Researcher: The target is RepB, a bacterial plasmid replication protein, or possibly one domain of it, and the binder is a nanobody.

Target sequence: MRLKMLKELFSAGVLRGATVIPSGNDQSAWKLMVHKLSGESVAVTVAAKPEDKIYIRLNAALMDAHRLGFRDVAVQLPEEFEREDSQRTGPLR

Starting nanobody: QVQLQESGGGLVQAGGSLRLSCAVSGITVSGNDMYWYRQAPGKQRELVAIILSDGFTGYADSAKGRFTISRDNTKNTVYLQMDNLKPEDTAVYYCNANSGGRSYWGQGTQVTVSS

Predicted starting complex, target first:
Amino acid sequence: MRLKMLKELFSAGVLRGATVIPSGNDQSAWKLMVHKLSGESVAVTVAAKPEDKIYIRLNAALMDAHRLGFRDVAVQLPEEFEREDSQRTGPLR
Amino acid sequence: QVQLQESGGGLVQAGGSLRLSCAVSGITVSGNDMYWYRQAPGKQRELVAIILSDGFTGYADSAKGRFTISRDNTKNTVYLQMDNLKPEDTAVYYCNANSGGRSYWGQGTQVTVSS
């Protein structure tokens, strides 16, 4: 669901929360899930297309949640959660 | 095929009431979130009311306390009861559903509130 529509739903009082989750098994990308009062959850999408919006930075997902109106956001961390530069290859010993 | 058809619009005096209907086919109103939007001349289309698939309702600030969204699952129809109407409620009112990643719209019904 695109951000413009989610802003409308937030203002109408039918959303209860948002959660940032890893996109698949890759810890370098995130999705923003929004929870309706009905119990249904939907991903933020790219414009009007059914494609989920993929955030390369956690902060980008949090900024979109803030723009929607959320101030409390859950973050589901992946088991392997490393800094961007942790993939450096050095001499084996 | 998904079709939404609004009816019940018309001319009404300020302080009056109207009930809009949205007849839906191709999807169930109980299986989808259903929306009422409106668009006044020279303005952007704005959300008026929503009924979630499980029956929770939400309203824009401009509609709270005056408008009531409801549905009849056996008739597969959504309603918007509009009470205490004001000239600023003059607009084309649209029924909307979003299902399967697609957005479906009716043709709209004109509501005109005279002062």

Where is the site?

Modeller: It spans the target's helical residues Lys4, Met5, Glu8, Leu9, Ser11 and Ala12, strand residues Lys36 and Glu40, and loop residues Met1, Val14, Leu37 and Ser38. Numbering is sequential along each chain, with no antibody scheme. All structures and outcomes here are computed rather than measured, so real binding may differ.

Researcher: Each variant mutates the best nanobody so far, the parent. Would T57Y+G58M be expected to raise or lower binding?

Modeller: Most likely lower it, sharply. In the parent's CDR2, Thr57 grazes the target's Val14, and Gly58 its Ala12 and Val14. The variant has no reliable pose. Crowding is plausible, but neither mutation can be blamed individually.

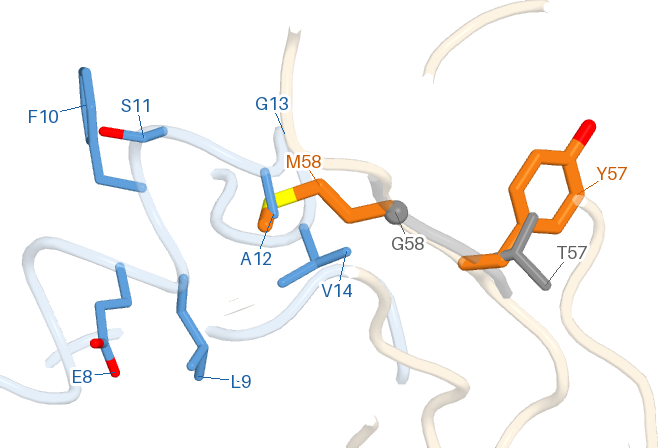
T57Y+G58M overlaid on the parent's pose near target Ala12 and Val14, with old side chains gray, new ones orange and target residues blue. Dashes in these pictures mark polar contacts in a single prediction; a bond that most other predictions lack is treated as absent in the text.

Researcher: Tell me if N96F compromises binding.

Modeller: It doesn't; predicted binding strengthens, and this becomes the parent. Asn96 in CDR3 only brushes the target's Met5, whereas phenylalanine rests against it. An aromatic ring probably suits that flexible, nonpolar side chain better than a small amide does.

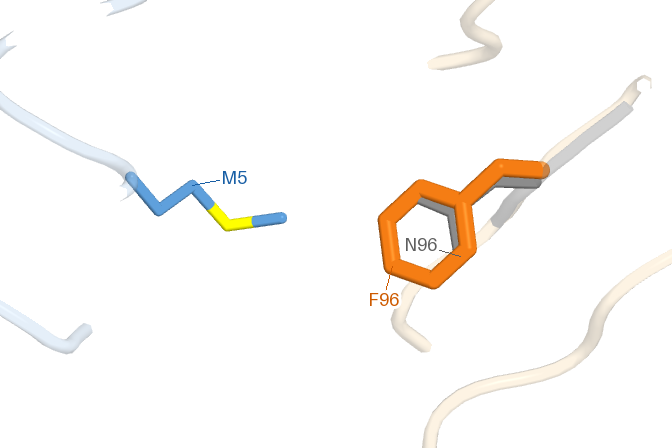
N96F beside target Met5.

Researcher: Is the effect of D33G on affinity positive, negative or null?

Modeller: Strongly negative, by prediction. Asp33 in CDR1 forms a salt bridge with the target's Lys36, though it also lies near the like-charged Glu40. Glycine yields no dependable pose, suggesting the attraction matters more than the repulsion.

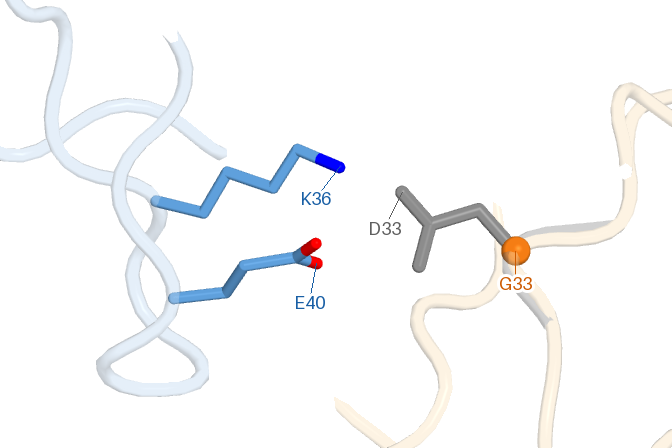
D33G overlaid on the parent's pose near target Lys36 and Glu40.

Researcher: Should F56T raise or lower binding?

Modeller: Raise it, most likely, so it is carried forward. Both phenylalanine and threonine at this CDR2 position lean on the target's Leu37. The large ring appears unnecessary, though the contacts don't explain the gain.

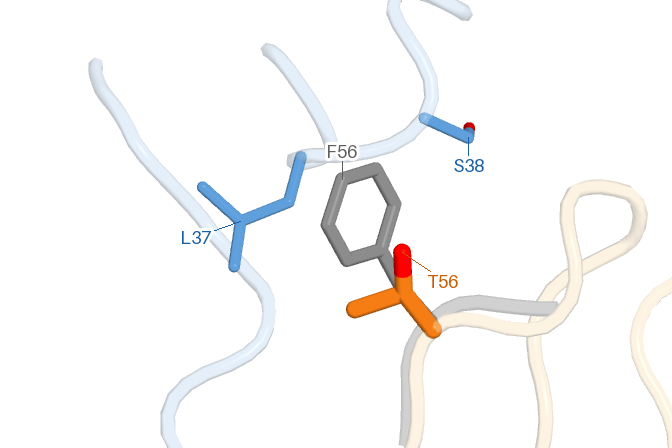
F56T beside target Leu37 and Ser38.

Researcher: Does G58Q compromise binding?

Modeller: Yes, severely, in the prediction. Gly58 lies lightly against the target's Ala12 and Val14, and with glutamine the nanobody can't be placed with confidence. There may be no room for a side chain.

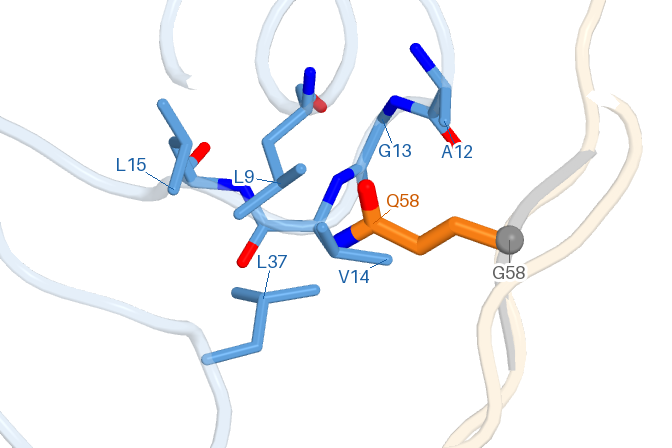
G58Q overlaid on the parent's pose near target Leu9, Ala12 and Val14.

Researcher: Is I50N positive, negative or null for affinity?

Modeller: The predicted effect is strongly negative. Ile50 in CDR2 nestles against the target's Leu9 and Val14, while the asparagine variant has no trustworthy pose. An amide probably gives up hydrophobic contact there without finding hydrogen-bond partners.

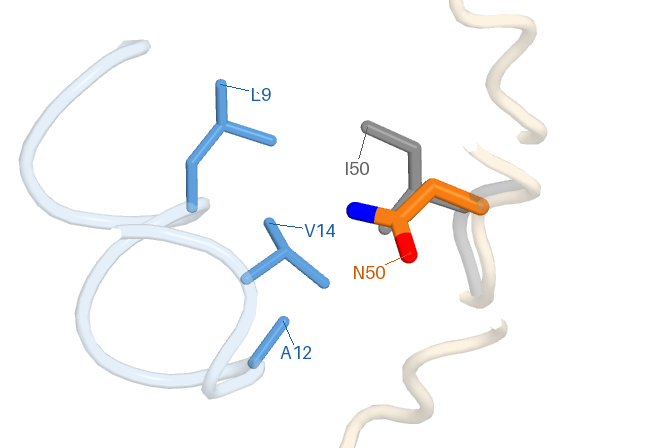
I50N near target Leu9, Ala12 and Val14.

Researcher: Would you expect S53K to raise or lower binding?

Modeller: Neither; binding likely stays about the same, and the parent stands. Ser53 in CDR2 skims the target's Ser38, while lysine makes a salt bridge with its Glu40. Meanwhile, the nanobody's framework Tyr37 loses its packing against target Glu8. The changes may cancel, or the new bridge may be worth little.

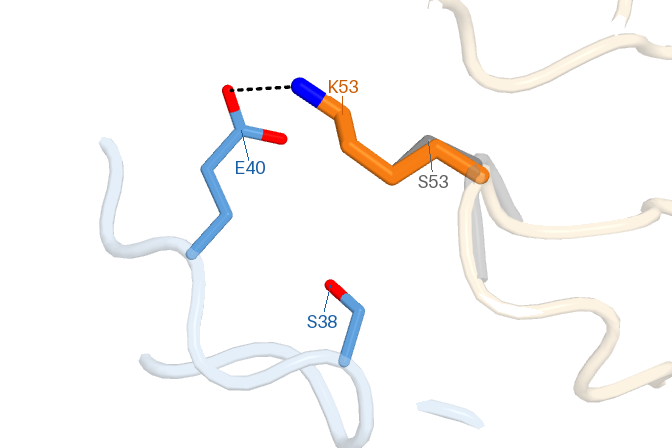
S53K beside target Ser38 and Glu40.

Researcher: Tell me whether L52H compromises binding.

Modeller: Yes, predicted binding suffers badly. Leu52 in CDR2 fits among the target's Val14, Lys36, Leu37 and Ser38. Histidine leaves the pose uncertain, presumably because a flat, polar ring cannot fill the space as leucine does.

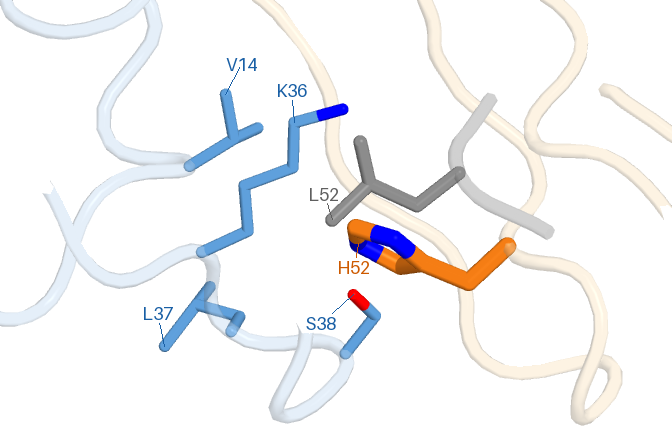
L52H near target Val14, Lys36, Leu37 and Ser38.

Researcher: What is the effect of D54A on affinity?

Modeller: Negative, with a large predicted drop. Alanine keeps this CDR2 position's contact with the target's Ser38, but the nanobody's Leu52 loses its hold on target Leu37. Aspartate may help shape the loop that presents Leu52.

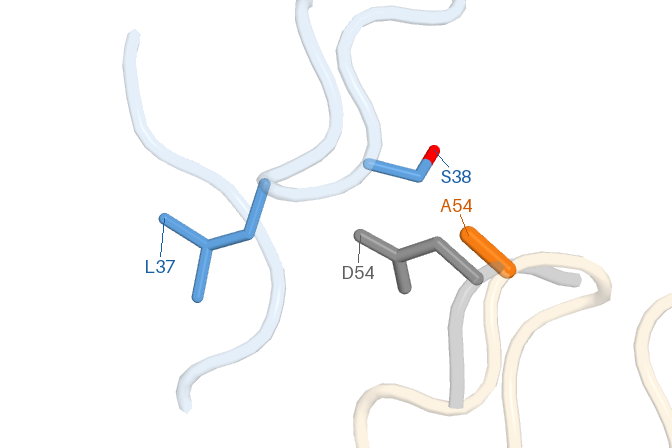
D54A beside target Leu37 and Ser38.

Researcher: Relative to the parent, would G58A raise or lower binding?

Modeller: It is expected to lower it greatly. Alanine grazes the target's Ala12 and Val14 as glycine does, but the backbone hydrogen bond between nanobody Tyr59 and target Ala12 disappears, as does nanobody Thr56's contact with target Leu37. New packing of the nanobody's Asp33 and Asn98 against target Lys36 and Met1, respectively, doesn't compensate. Even a methyl group seems to push the backbones apart.

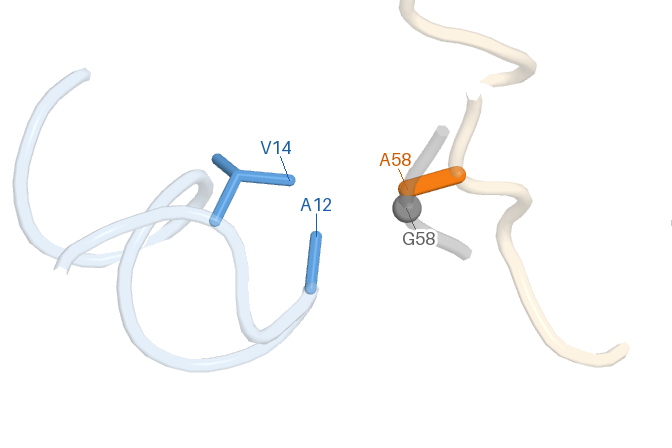
G58A beside target Ala12 and Val14.

Researcher: Does T56D+G58S compromise binding?

Modeller: Yes, the prediction is far worse. Thr56 normally meets the target's Leu37, and Gly58 its Ala12 and Val14, but the variant has no reliable pose. Losing glycine could suffice, given the earlier variants, though a charge beside leucine may also hurt.

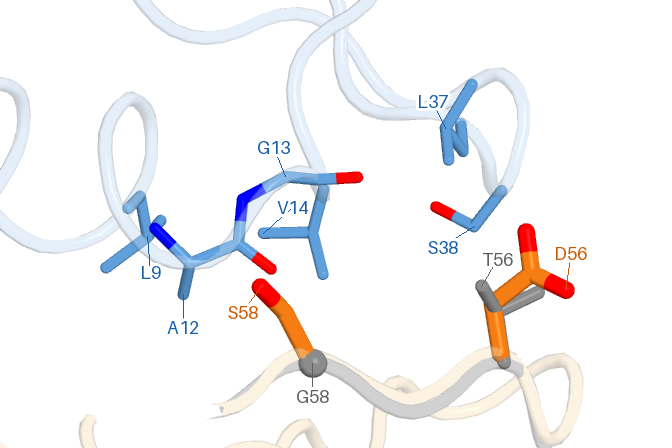
T56D+G58S overlaid on the parent's pose near target Ala12, Val14 and Leu37.

Researcher: Is the effect of T57G positive, negative or null?

Modeller: Essentially null, by prediction, so Thr57 stays. Glycine retains the same faint contact with the target's Val14, suggesting the threonine side chain contributes little.

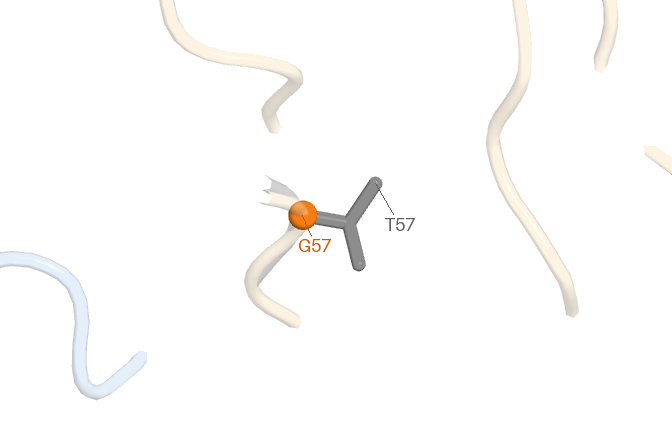
T57G, with no target residue close enough to be drawn.

Researcher: Would D33S raise or lower binding?

Modeller: Most likely lower it, by a wide margin. Serine cannot form the salt bridge with the target's Lys36, and no convincing pose emerges. Together with the glycine variant, this points to a need for negative charge, despite target Glu40 nearby.

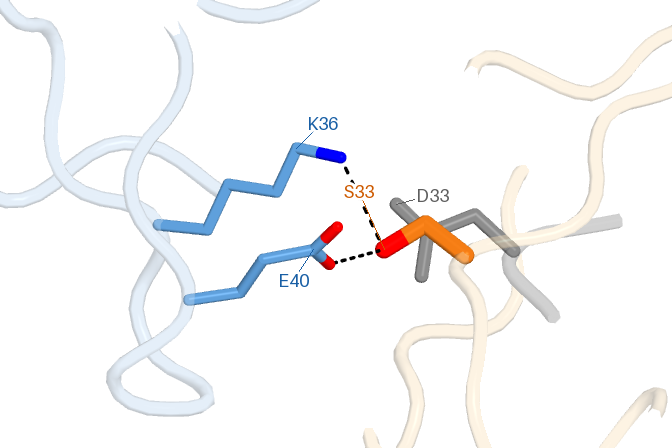
D33S near target Lys36 and Glu40.

Researcher: Tell me if D54S compromises binding.

Modeller: Yes, predicted binding weakens, though less than with alanine. Serine touches the target's Ser38 just as aspartate does, so the contacts don't explain the loss. A polar group may partly preserve the loop's shape.

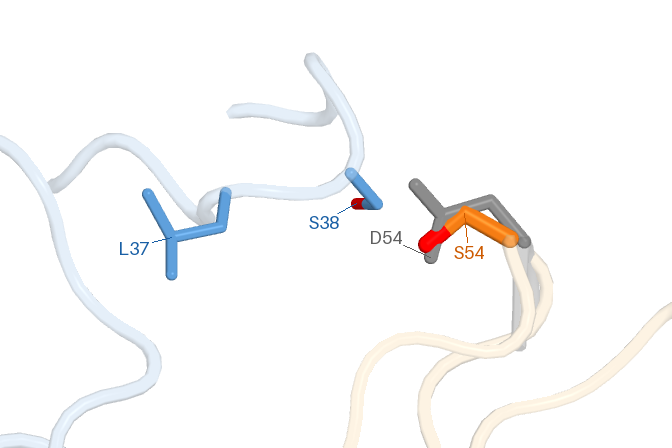
D54S beside target Leu37 and Ser38.

Researcher: How does I50S affect affinity?

Modeller: Very negatively, in the prediction. Without isoleucine against the target's Leu9 and Val14, the pose again becomes uncertain. Serine, like asparagine, is probably too polar and too small to cover that hydrophobic patch.

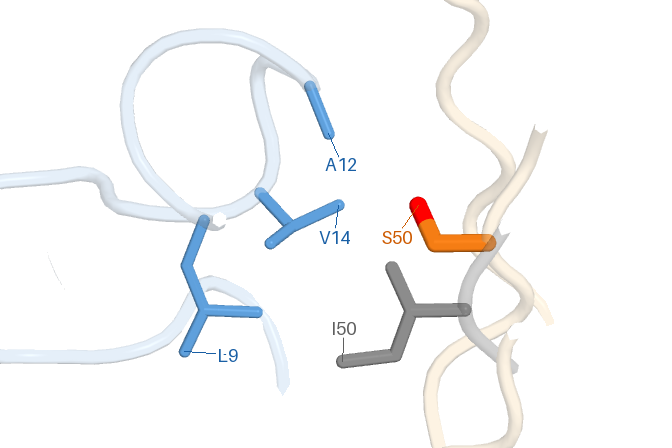
I50S near target Leu9, Ala12 and Val14.

Researcher: Would D54N+N98M be expected to raise or lower binding?

Modeller: Raise it, most likely, making this the new parent. Asn54 keeps the contact with the target's Ser38. In CDR3, Asn98 has no consistent contact in the previous parent, whereas Met98 settles against target Met5. The nanobody's framework Leu47 also gains a backbone hydrogen bond to target Glu8. Asparagine may preserve aspartate's shape while methionine adds nonpolar contact, but their contributions can't be separated.

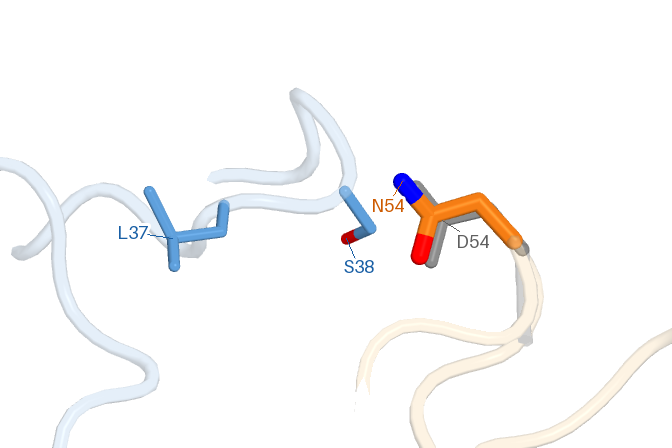
D54N, one of the variant's two mutations, beside target Leu37 and Ser38.

Researcher: Does L52S compromise binding?

Modeller: Yes, heavily, according to the prediction. Leucine meets the target's Val14, Lys36, Leu37 and Ser38, while serine just grazes Ser38. The nanobody's Ile50 loses target Leu9, and its Leu47 loses the hydrogen bond to target Glu8. A new hydrogen bond from its Asn54 to the target's Ser38 backbone doesn't make up for this. Leu52 appears to seat the wider interface.

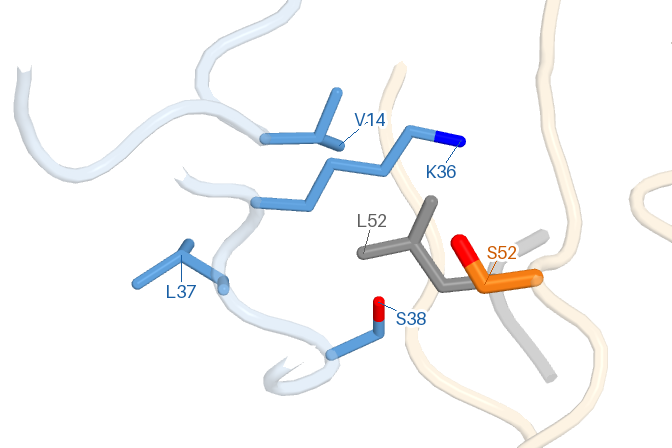
L52S near target Val14, Lys36, Leu37 and Ser38.

Researcher: Is S103D positive, negative or null for affinity?

Modeller: Predicted to be about null, so it isn't kept. Neither residue at this CDR3 position makes lasting contact with the target. Hydrogen bonds appear elsewhere, from nanobody Gln44 to target Lys4 and from nanobody Asn54 to the target's Leu37 backbone, without evident benefit.

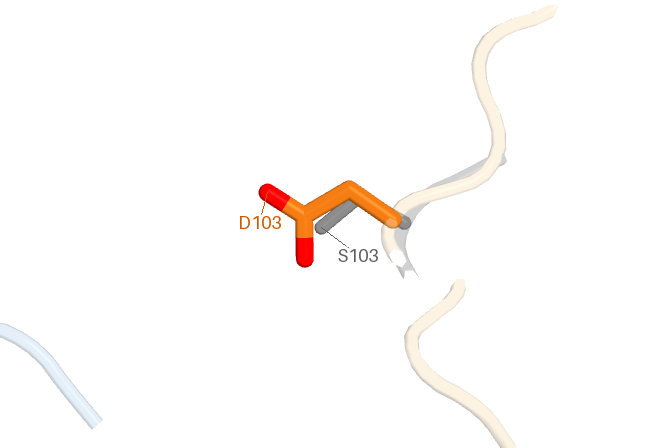
S103D, with no target residue close enough to be drawn.

Researcher: Which design comes out best overall?

Modeller: The one carrying D54N+F56T+N96F+N98M. It is predicted to be far better than the start, with a confidently modelled interface.

Final nanobody: QVQLQESGGGLVQAGGSLRLSCAVSGITVSGNDMYWYRQAPGKQRELVAIILSNGTTGYADSAKGRFTISRDNTKNTVYLQMDNLKPEDTAVYYCFAMSGGRSYWGQGTQVTVSS

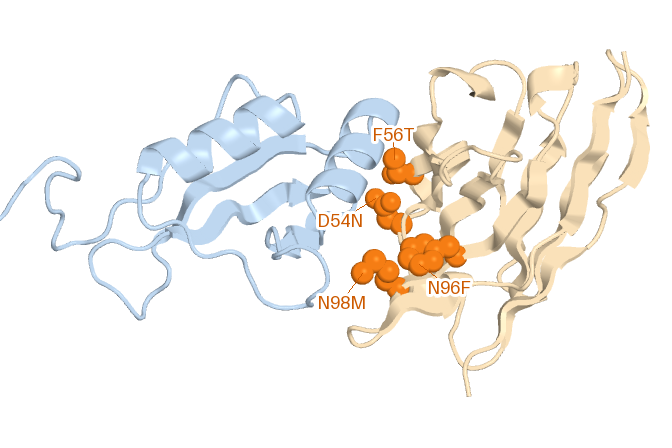
The whole final complex, with the target pale blue, the nanobody pale orange and side chains that differ from the start as orange spheres.

Researcher: What does this target want from a binder?

Modeller: The predictions favor nonpolar cover for the target's Met5, supplied by the nanobody's Tyr35, Phe96 and Met98. They favor branched hydrophobic side chains at 50 and 52, over the target's Leu9, Val14 and Leu37, and an acidic residue at 33 facing its Lys36. Glycine at 58 appears to let the nanobody's Tyr59 backbone reach target Ala12. Framework Tyr37 and Leu47 hold target Glu8, though neither is varied here.

Threonine is preferred to phenylalanine at 56, and position 54 does best with aspartate or, alongside Met98, asparagine. The predictions argue against any side chain at 58, polar replacements at 50 or 52, removing the charge at 33, and shrinking 54. An extra salt bridge or hydrogen bond does not by itself improve predicted binding.